Tuning a nanobody against ribosomal protein bS20

The starting design is a 115-residue nanobody that sits across a short loop and its flanking helices on bS20, a protein of the small ribosomal subunit from Hydrogenobaculum sp. All structures and outcomes here are a model's predictions, and none has been measured.

The target sequence is MPNKRQAAKRARRDERRREINALHVSRMKTAIRNFKKLIQAKDLETAKAKLPFVVSMIQHAAAKGSIHKNEAARRVSRVTQLLNKALASNEQK

The starting nanobody is QLQLVESGGGLVQAGGSMRLSCAASRNIEILRAGWHRQAPGKQRELVAKIVVEYITYADSVKGRFTISRDNTKNTVYLQMNSLKVEDTAVYYCAAYLSGTDRLYWGQGTQVTVSS

Co-folded model of the target and the binder:
């Protein structure tokens, strides 16, 4: 009887953990998507102001174990480079 | 021809309200939209801007004006409340549209606030 009770407790915990992880990943992806839209819309001032928030959402997802640290590092690098390229292009023109 | 079409301007008494609308002449997604105004003898100034969920207002209109958008109609609105005589200006819609690389401007609509 104790093994059935422990198995049921583990199943409820695992389902809750999956739901929480999906939420963190979804919030991170939304932040990244909105950031890319700012750059597409040529609102580089707002994009520059929002970069720290986007980075924090990526790092938060990694801190919660919702993504691997290597994925987080790659995503932070890519959003940072995207903004830097856009800023360099805008300044030359 | 791709154009921004403004509507809603006119004459209003101080303290009154008015809503401006701006729509693209074709069904094209508006990536960034803003309202600018130009009073006689002054430079055109930003009033409100919206990109995705990020909104910016000029200090002179904060708490009185609200910018919003209806993505299903590709239309942007400016709700103007508690209007003052100094809000009198020609109001211009400006937008970046999907698939384009330039800022489009409307022809402008006159807003006149009488005391």
């Amino acid at each position: 009887m104790p093994n059935k009770r422990q198995a049921a407790k583990r199943a409820r915990r695992d389902e809750r953990r999956r739901e929480i992880n999906a939420l963190h990943v979804s919030r991170m992806k939304t932040a990244i998507r909105n950031f890319k839209k700012l750059i597409q819309a040529k609102d580089l001032e707002t994009a520059k102001a929002k970069l720290p928030f986007v980075v924090s959402m990526i790092q938060h997802a990694a801190a919660k174990g919702s993504i691997h640290k290597n994925e987080a590092a790659r995503r932070v690098s890519r959003v940072t480079q995207l903004l830097n390229k856009a800023l360099a292009s805008n300044e030359q023109k | 021809q791709l154009q921004l079409v403004e509507s809603g301007g006119g004459l209003v008494q101080a303290g009154g309200s008015m809503r401006l609308s701006c729509a693209a002449s074709r069904n094209i997604e508006i990536l960034r939209a803003g309202w600018h105004r130009q009073a006689p003898g002054k430079q055109r100034e930003l009033v409100a801007k919206i990109v995705v969920e990020y909104i910016t207002y000029a200090d002179s209109v904060k708490g009185r004006f609200t910018i919003s958008r209806d993505n299903t109609k590709n239309t942007v609105y400016l709700q103007m409340n508690s209007l003052k005589v100094e809000d009198t200006a020609v109001y211009y819609c400006a937008a970046y549209l999907s698939g384009t690389d330039r800022l489009y401007w409307g022809q402008g609509t006159q807003v006149t606030v009488s005391s």

Residues are numbered sequentially along each chain, with no antibody numbering scheme. In the nanobody's first binding loop, CDR1, L31 rests against target Q40 and A41, while R32 touches A41 and hydrogen-bonds to the target backbone at A41 and K42. In CDR2, K49 forms a salt bridge with target D43, V51 meets target L38 and D43, V52 meets target N34 and K37, and Y54 lies against target L38, T46 and K50. In CDR3, Y96 leans on target A41 and K42.

Each round changes the current lead, the best nanobody so far, and is judged against it.

Does R32→I + Y54→W + Y96→M improve binding? No, predicted binding gets worse, and the starting design stays. The model cannot place this variant reliably, so its contacts are unknown. Isoleucine cannot make R32's side-chain hydrogen bonds to the target backbone, and methionine removes the aromatic ring beside target A41 and K42. Either could hurt, but the round does not separate the three changes.

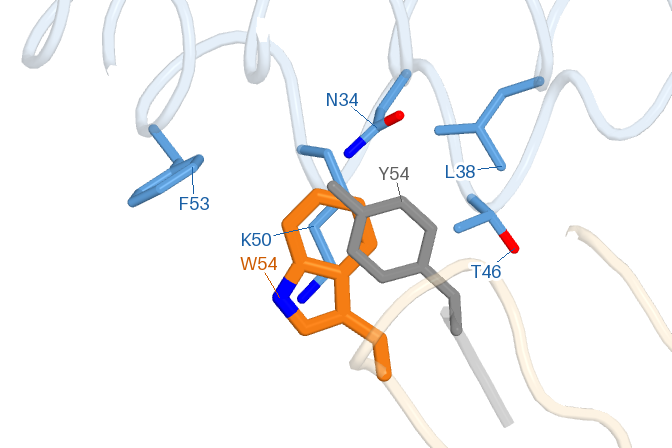
Y54→W, with the old side chain in gray, the new one in orange, and target N34, L38, T46, K50 and F53 in blue. These views use one predicted model apiece and draw its polar contacts as dashes; the text counts only contacts that most of the models share.

Is E53→I + Y54→W an improvement? Yes, a slight predicted one, and it becomes the current lead. The larger ring of W54 keeps target L38 and K50 and trades T46 for N34. Binder I53 only grazes target N34, as the glutamate did. Elsewhere, binder V52 gains target L38, and binder R32 stops nestling against target A41. More nonpolar cover on the helix may help, though neither change can claim the gain alone.

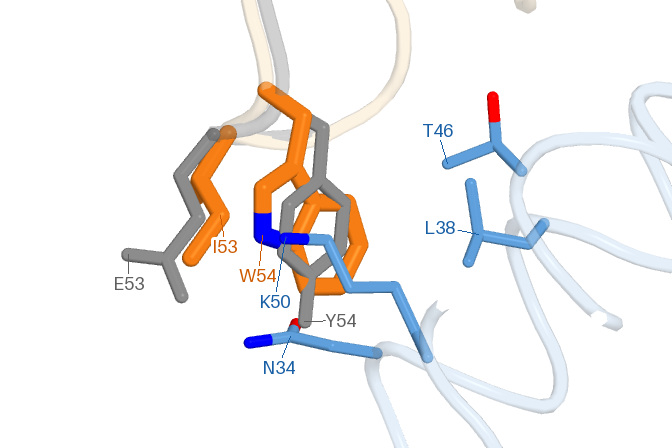
E53→I + Y54→W beside target N34, L38, T46 and K50.

Is R32→N better, worse or a tie? Worse, the model predicts, so R32 stays. In the current lead this arginine hydrogen-bonds to the backbone of target A41 and lies against target D43. The variant has no dependable placement, but asparagine is probably too short to do the same job, and it lacks the positive charge that suits a neighboring aspartate.

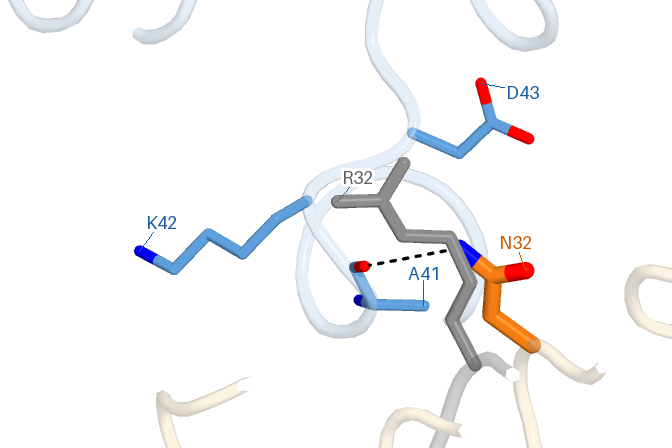
R32→N beside target A41, K42 and D43.

How does V51→R change affinity? It is predicted to lower it, and the change is dropped. The valine fits against target L38 and D43. Arginine might seem a natural partner for that aspartate, but the model finds no convincing arrangement with it. A long, charged side chain may simply crowd this spot.

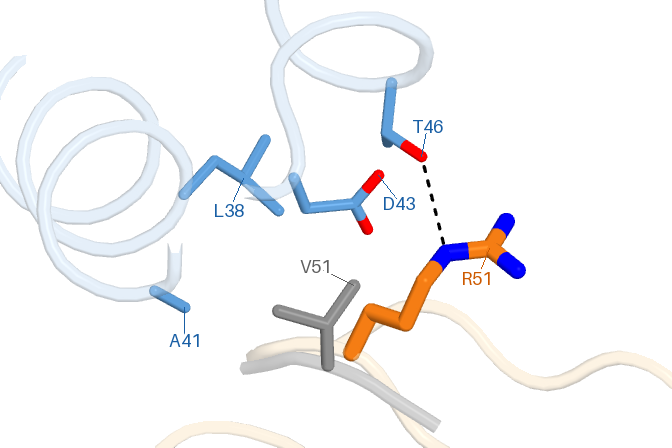
V51→R among target L38, A41, D43 and T46.

After R32→D + K49→N + Y96→W, how does the nanobody compare with the current lead? It is predicted to bind far worse, with no trustworthy position on the target, and is set aside. Asparagine cannot keep K49's salt bridge to target D43, and aspartate at binder position 32 would bring a like charge near that same residue. Tryptophan also adds bulk where Y96 meets target A41 and K42. Poor charge matching is a plausible cause, though the changes are not isolated.

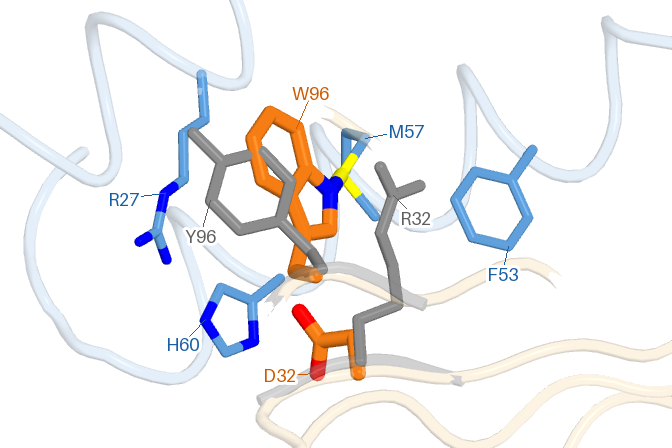
R32→D and Y96→W, with the old binder laid onto the new pose, near target R27, F53, M57 and H60.

What happens to predicted affinity with V51→A + W54→Y + T100→S? It rises, and all three changes enter the current lead. Binder A51 keeps target D43 but gives up L38, while Y54 returns to target L38, T46 and K50. Binder position 100 makes no consistent contact before or after. The contacts do not explain the gain, and it cannot be assigned to any one change.

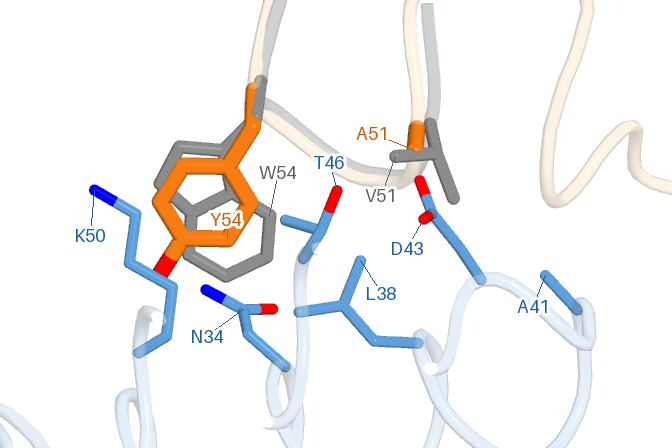
V51→A and W54→Y among target N34, L38, A41, D43, T46 and K50.

Does I53→N improve binding? No, it is roughly neutral in the model, so I53 stays. Both side chains only brush target N34, and a new contact between binder K49 and target D43 brings no clear benefit. So light a touch may be why either polar or nonpolar chemistry serves here.

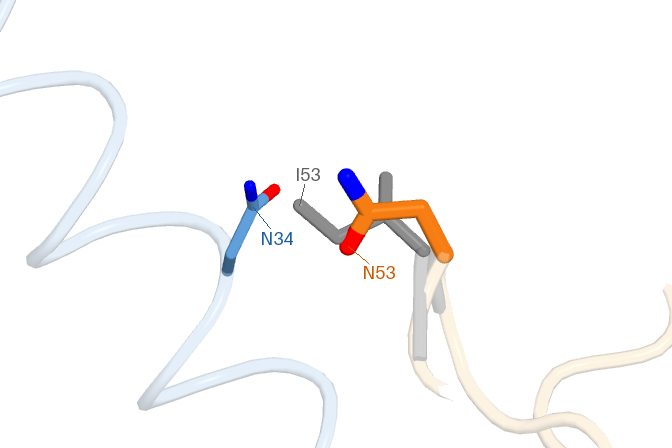
I53→N beside target N34.

Does Y54→W on its own represent an improvement? Yes, predicted binding improves, and the current lead takes the tryptophan. The ring again swaps target T46 for N34 while holding L38 and K50. Binder K49 now hydrogen-bonds to target T46, and binder R32 picks up a hydrogen bond to the backbone of target A41. The broader ring may seat its neighbors better. This also suggests that the earlier gain with W54→Y came from the changes accompanying it.

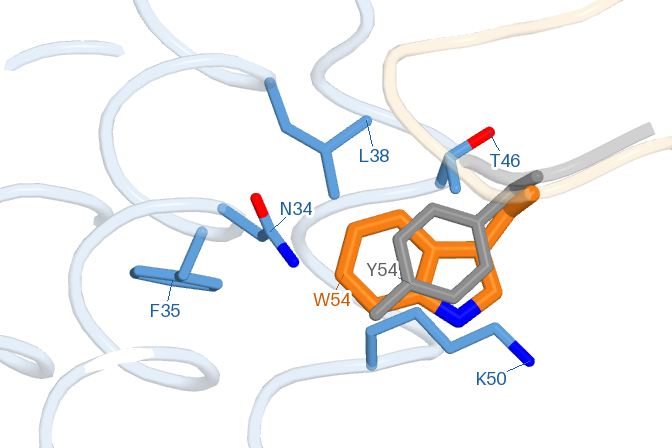
Y54→W beside target N34, F35, L38, T46 and K50.

Does K49→Y + I53→N come out better, worse or tied? Far worse, by prediction, and the current lead stands. Binder K49 supplies the salt bridge to target D43 and the hydrogen bond to T46, while binder I53 now rests on target N34. The variant's contacts are uncertain. Since I53→N was about neutral in an earlier lead, losing the lysine is the likelier cause.

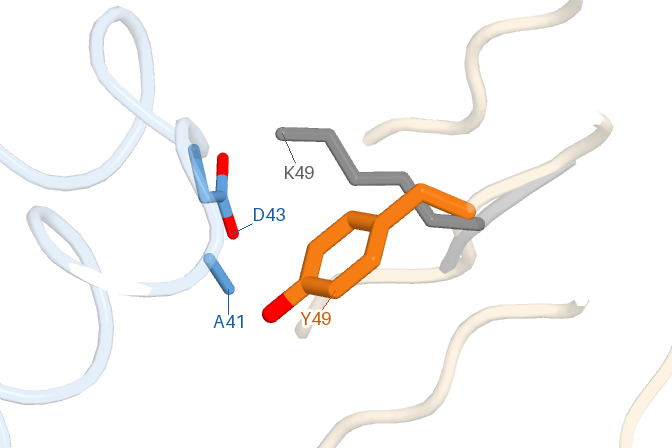
K49→Y, with the old binder laid onto the new pose, near target A41 and D43.

How does W54→E change affinity? It lowers predicted affinity sharply, so W54 stays. The ring spreads over target N34, L38 and K50, and with glutamate the model no longer settles on a reliable complex. Although glutamate could in principle pair with target K50, this patch seems to want a broad surface over the leucine and the lysine's hydrocarbon stem.

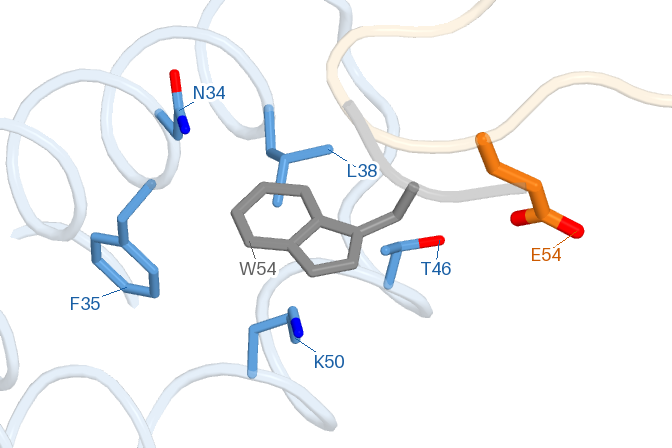
W54→E beside target N34, F35, L38, T46 and K50.

Following R32→W + K49→F, how does binding compare with the current lead? It is computed to be far weaker, and neither change is kept. The original side chains engage the backbone of target A41, along with D43 and T46. Where the aromatic replacements sit is unclear, but neither has a positive charge, and added bulk apparently cannot stand in for those polar interactions.

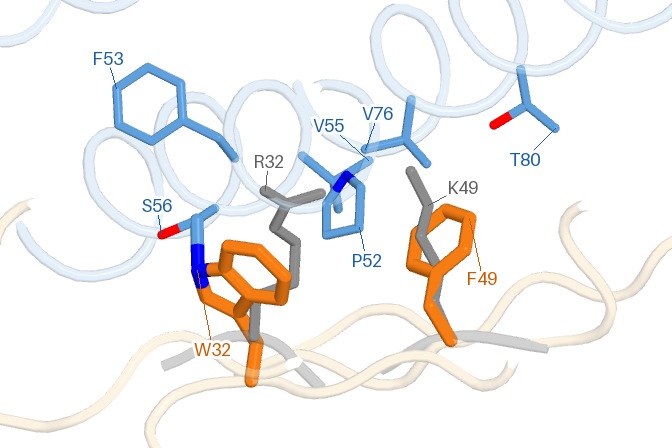
R32→W + K49→F, with the old binder laid onto the new pose, near target P52, F53, V55, S56, V76 and T80.

What does D101→W do to predicted affinity? It falls steeply, and D101 stays. This CDR3 aspartate has only a glancing contact with target K42, too little to explain such a loss, and the variant cannot be placed with confidence. The aspartate may offer a useful charge near that lysine or support the shape of CDR3, or tryptophan may just be too large.

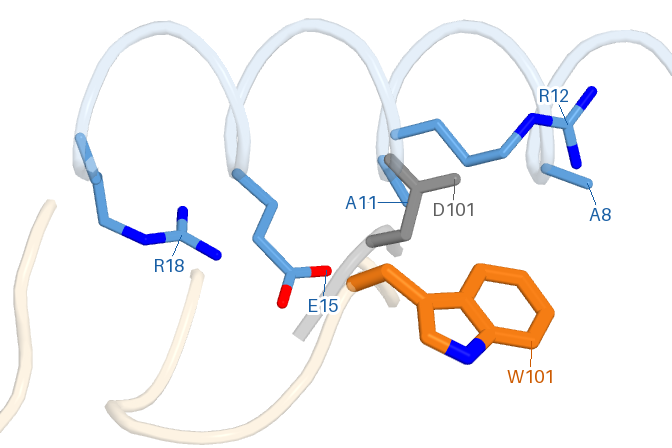
D101→W, with the old binder laid onto the new pose, near target A8, A11, R12, E15 and R18.

Does L97→F improve binding? Yes, in the model it does, and F97 joins the current lead. Neither side chain holds a lasting contact with the target, but binder L31 gains one with target A41. The effect looks indirect, perhaps through the way CDR3 supports CDR1.

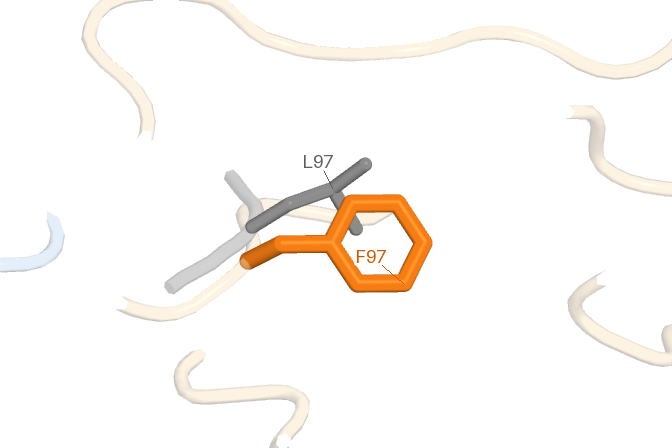
L97→F, with no target residue close enough to draw.

Is I28→S an improvement? No, predicted binding is about the same, and I28 stays. This CDR1 position has no persistent target contact with either side chain, which may explain its tolerance. Binder I53 loses its contact with target N34 at no evident cost.

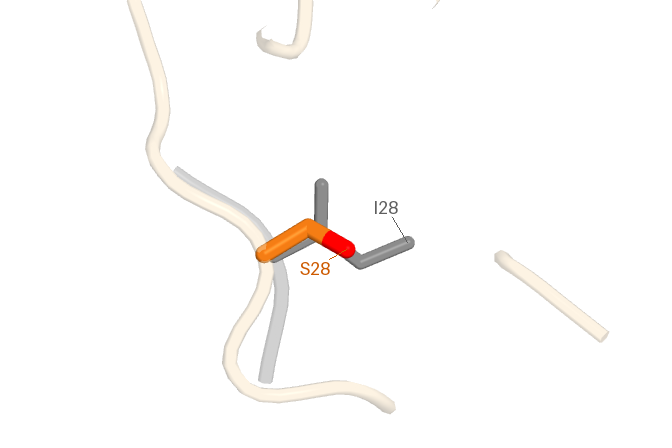
I28→S, with no target residue near enough to show.

Is G99→K better, worse or a tie? Better, the model predicts, and it becomes the current lead. Like the glycine, the lysine has no stable contact with the target, but neighboring binder S98 gains a backbone hydrogen bond to target Q40. Replacing a flexible glycine may favor a CDR3 shape that presents this bond.

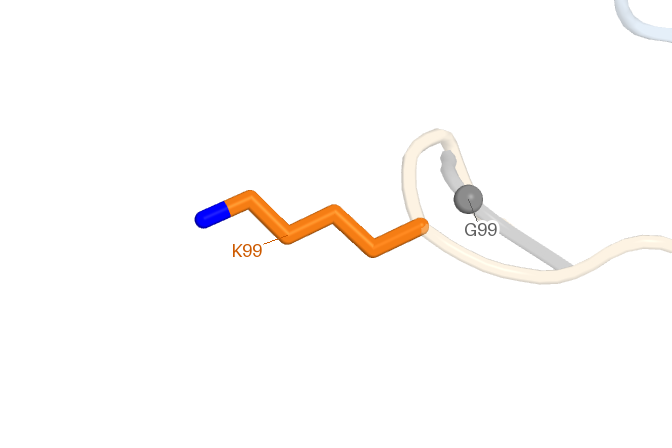
G99→K, with no target residue close enough to appear.

The best design overall carries V51→A + E53→I + Y54→W + L97→F + G99→K + T100→S. It is predicted to bind far better than the start, with moderate confidence in the modelled interface.

Its sequence is QLQLVESGGGLVQAGGSMRLSCAASRNIEILRAGWHRQAPGKQRELVAKIAVIWITYADSVKGRFTISRDNTKNTVYLQMNSLKVEDTAVYYCAAYFSKSDRLYWGQGTQVTVSS

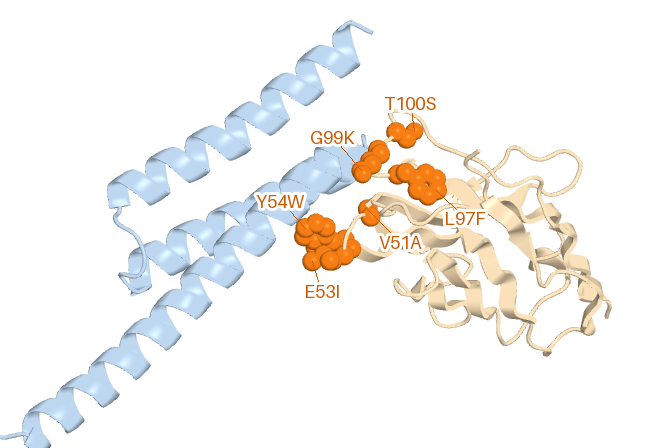
The final complex, with the target in pale blue, the nanobody in pale orange, and side chains that differ from the start as orange spheres.

The predictions favor a binder that meets the target's loop with long, positive side chains: R32 at the backbone of target A41 and beside D43, and K49 at target D43 and T46. They also favor an aromatic residue at binder position 54, preferably tryptophan, which in the final model covers target N34, L38, K50 and F53. Binder L31, V52 and Y96 add surrounding contact, Y96 and S98 hydrogen-bond with target Q40, and binder E29 forms a salt bridge with target K37, though none of these is tested alone.

Around that core, the model favors a small side chain at binder position 51, phenylalanine at 97 and lysine at 99, and it tolerates serine at 28 and asparagine at 53. It argues against removing the positive charges at 32 and 49, or putting arginine at 51, glutamate at 54 or tryptophan at 101.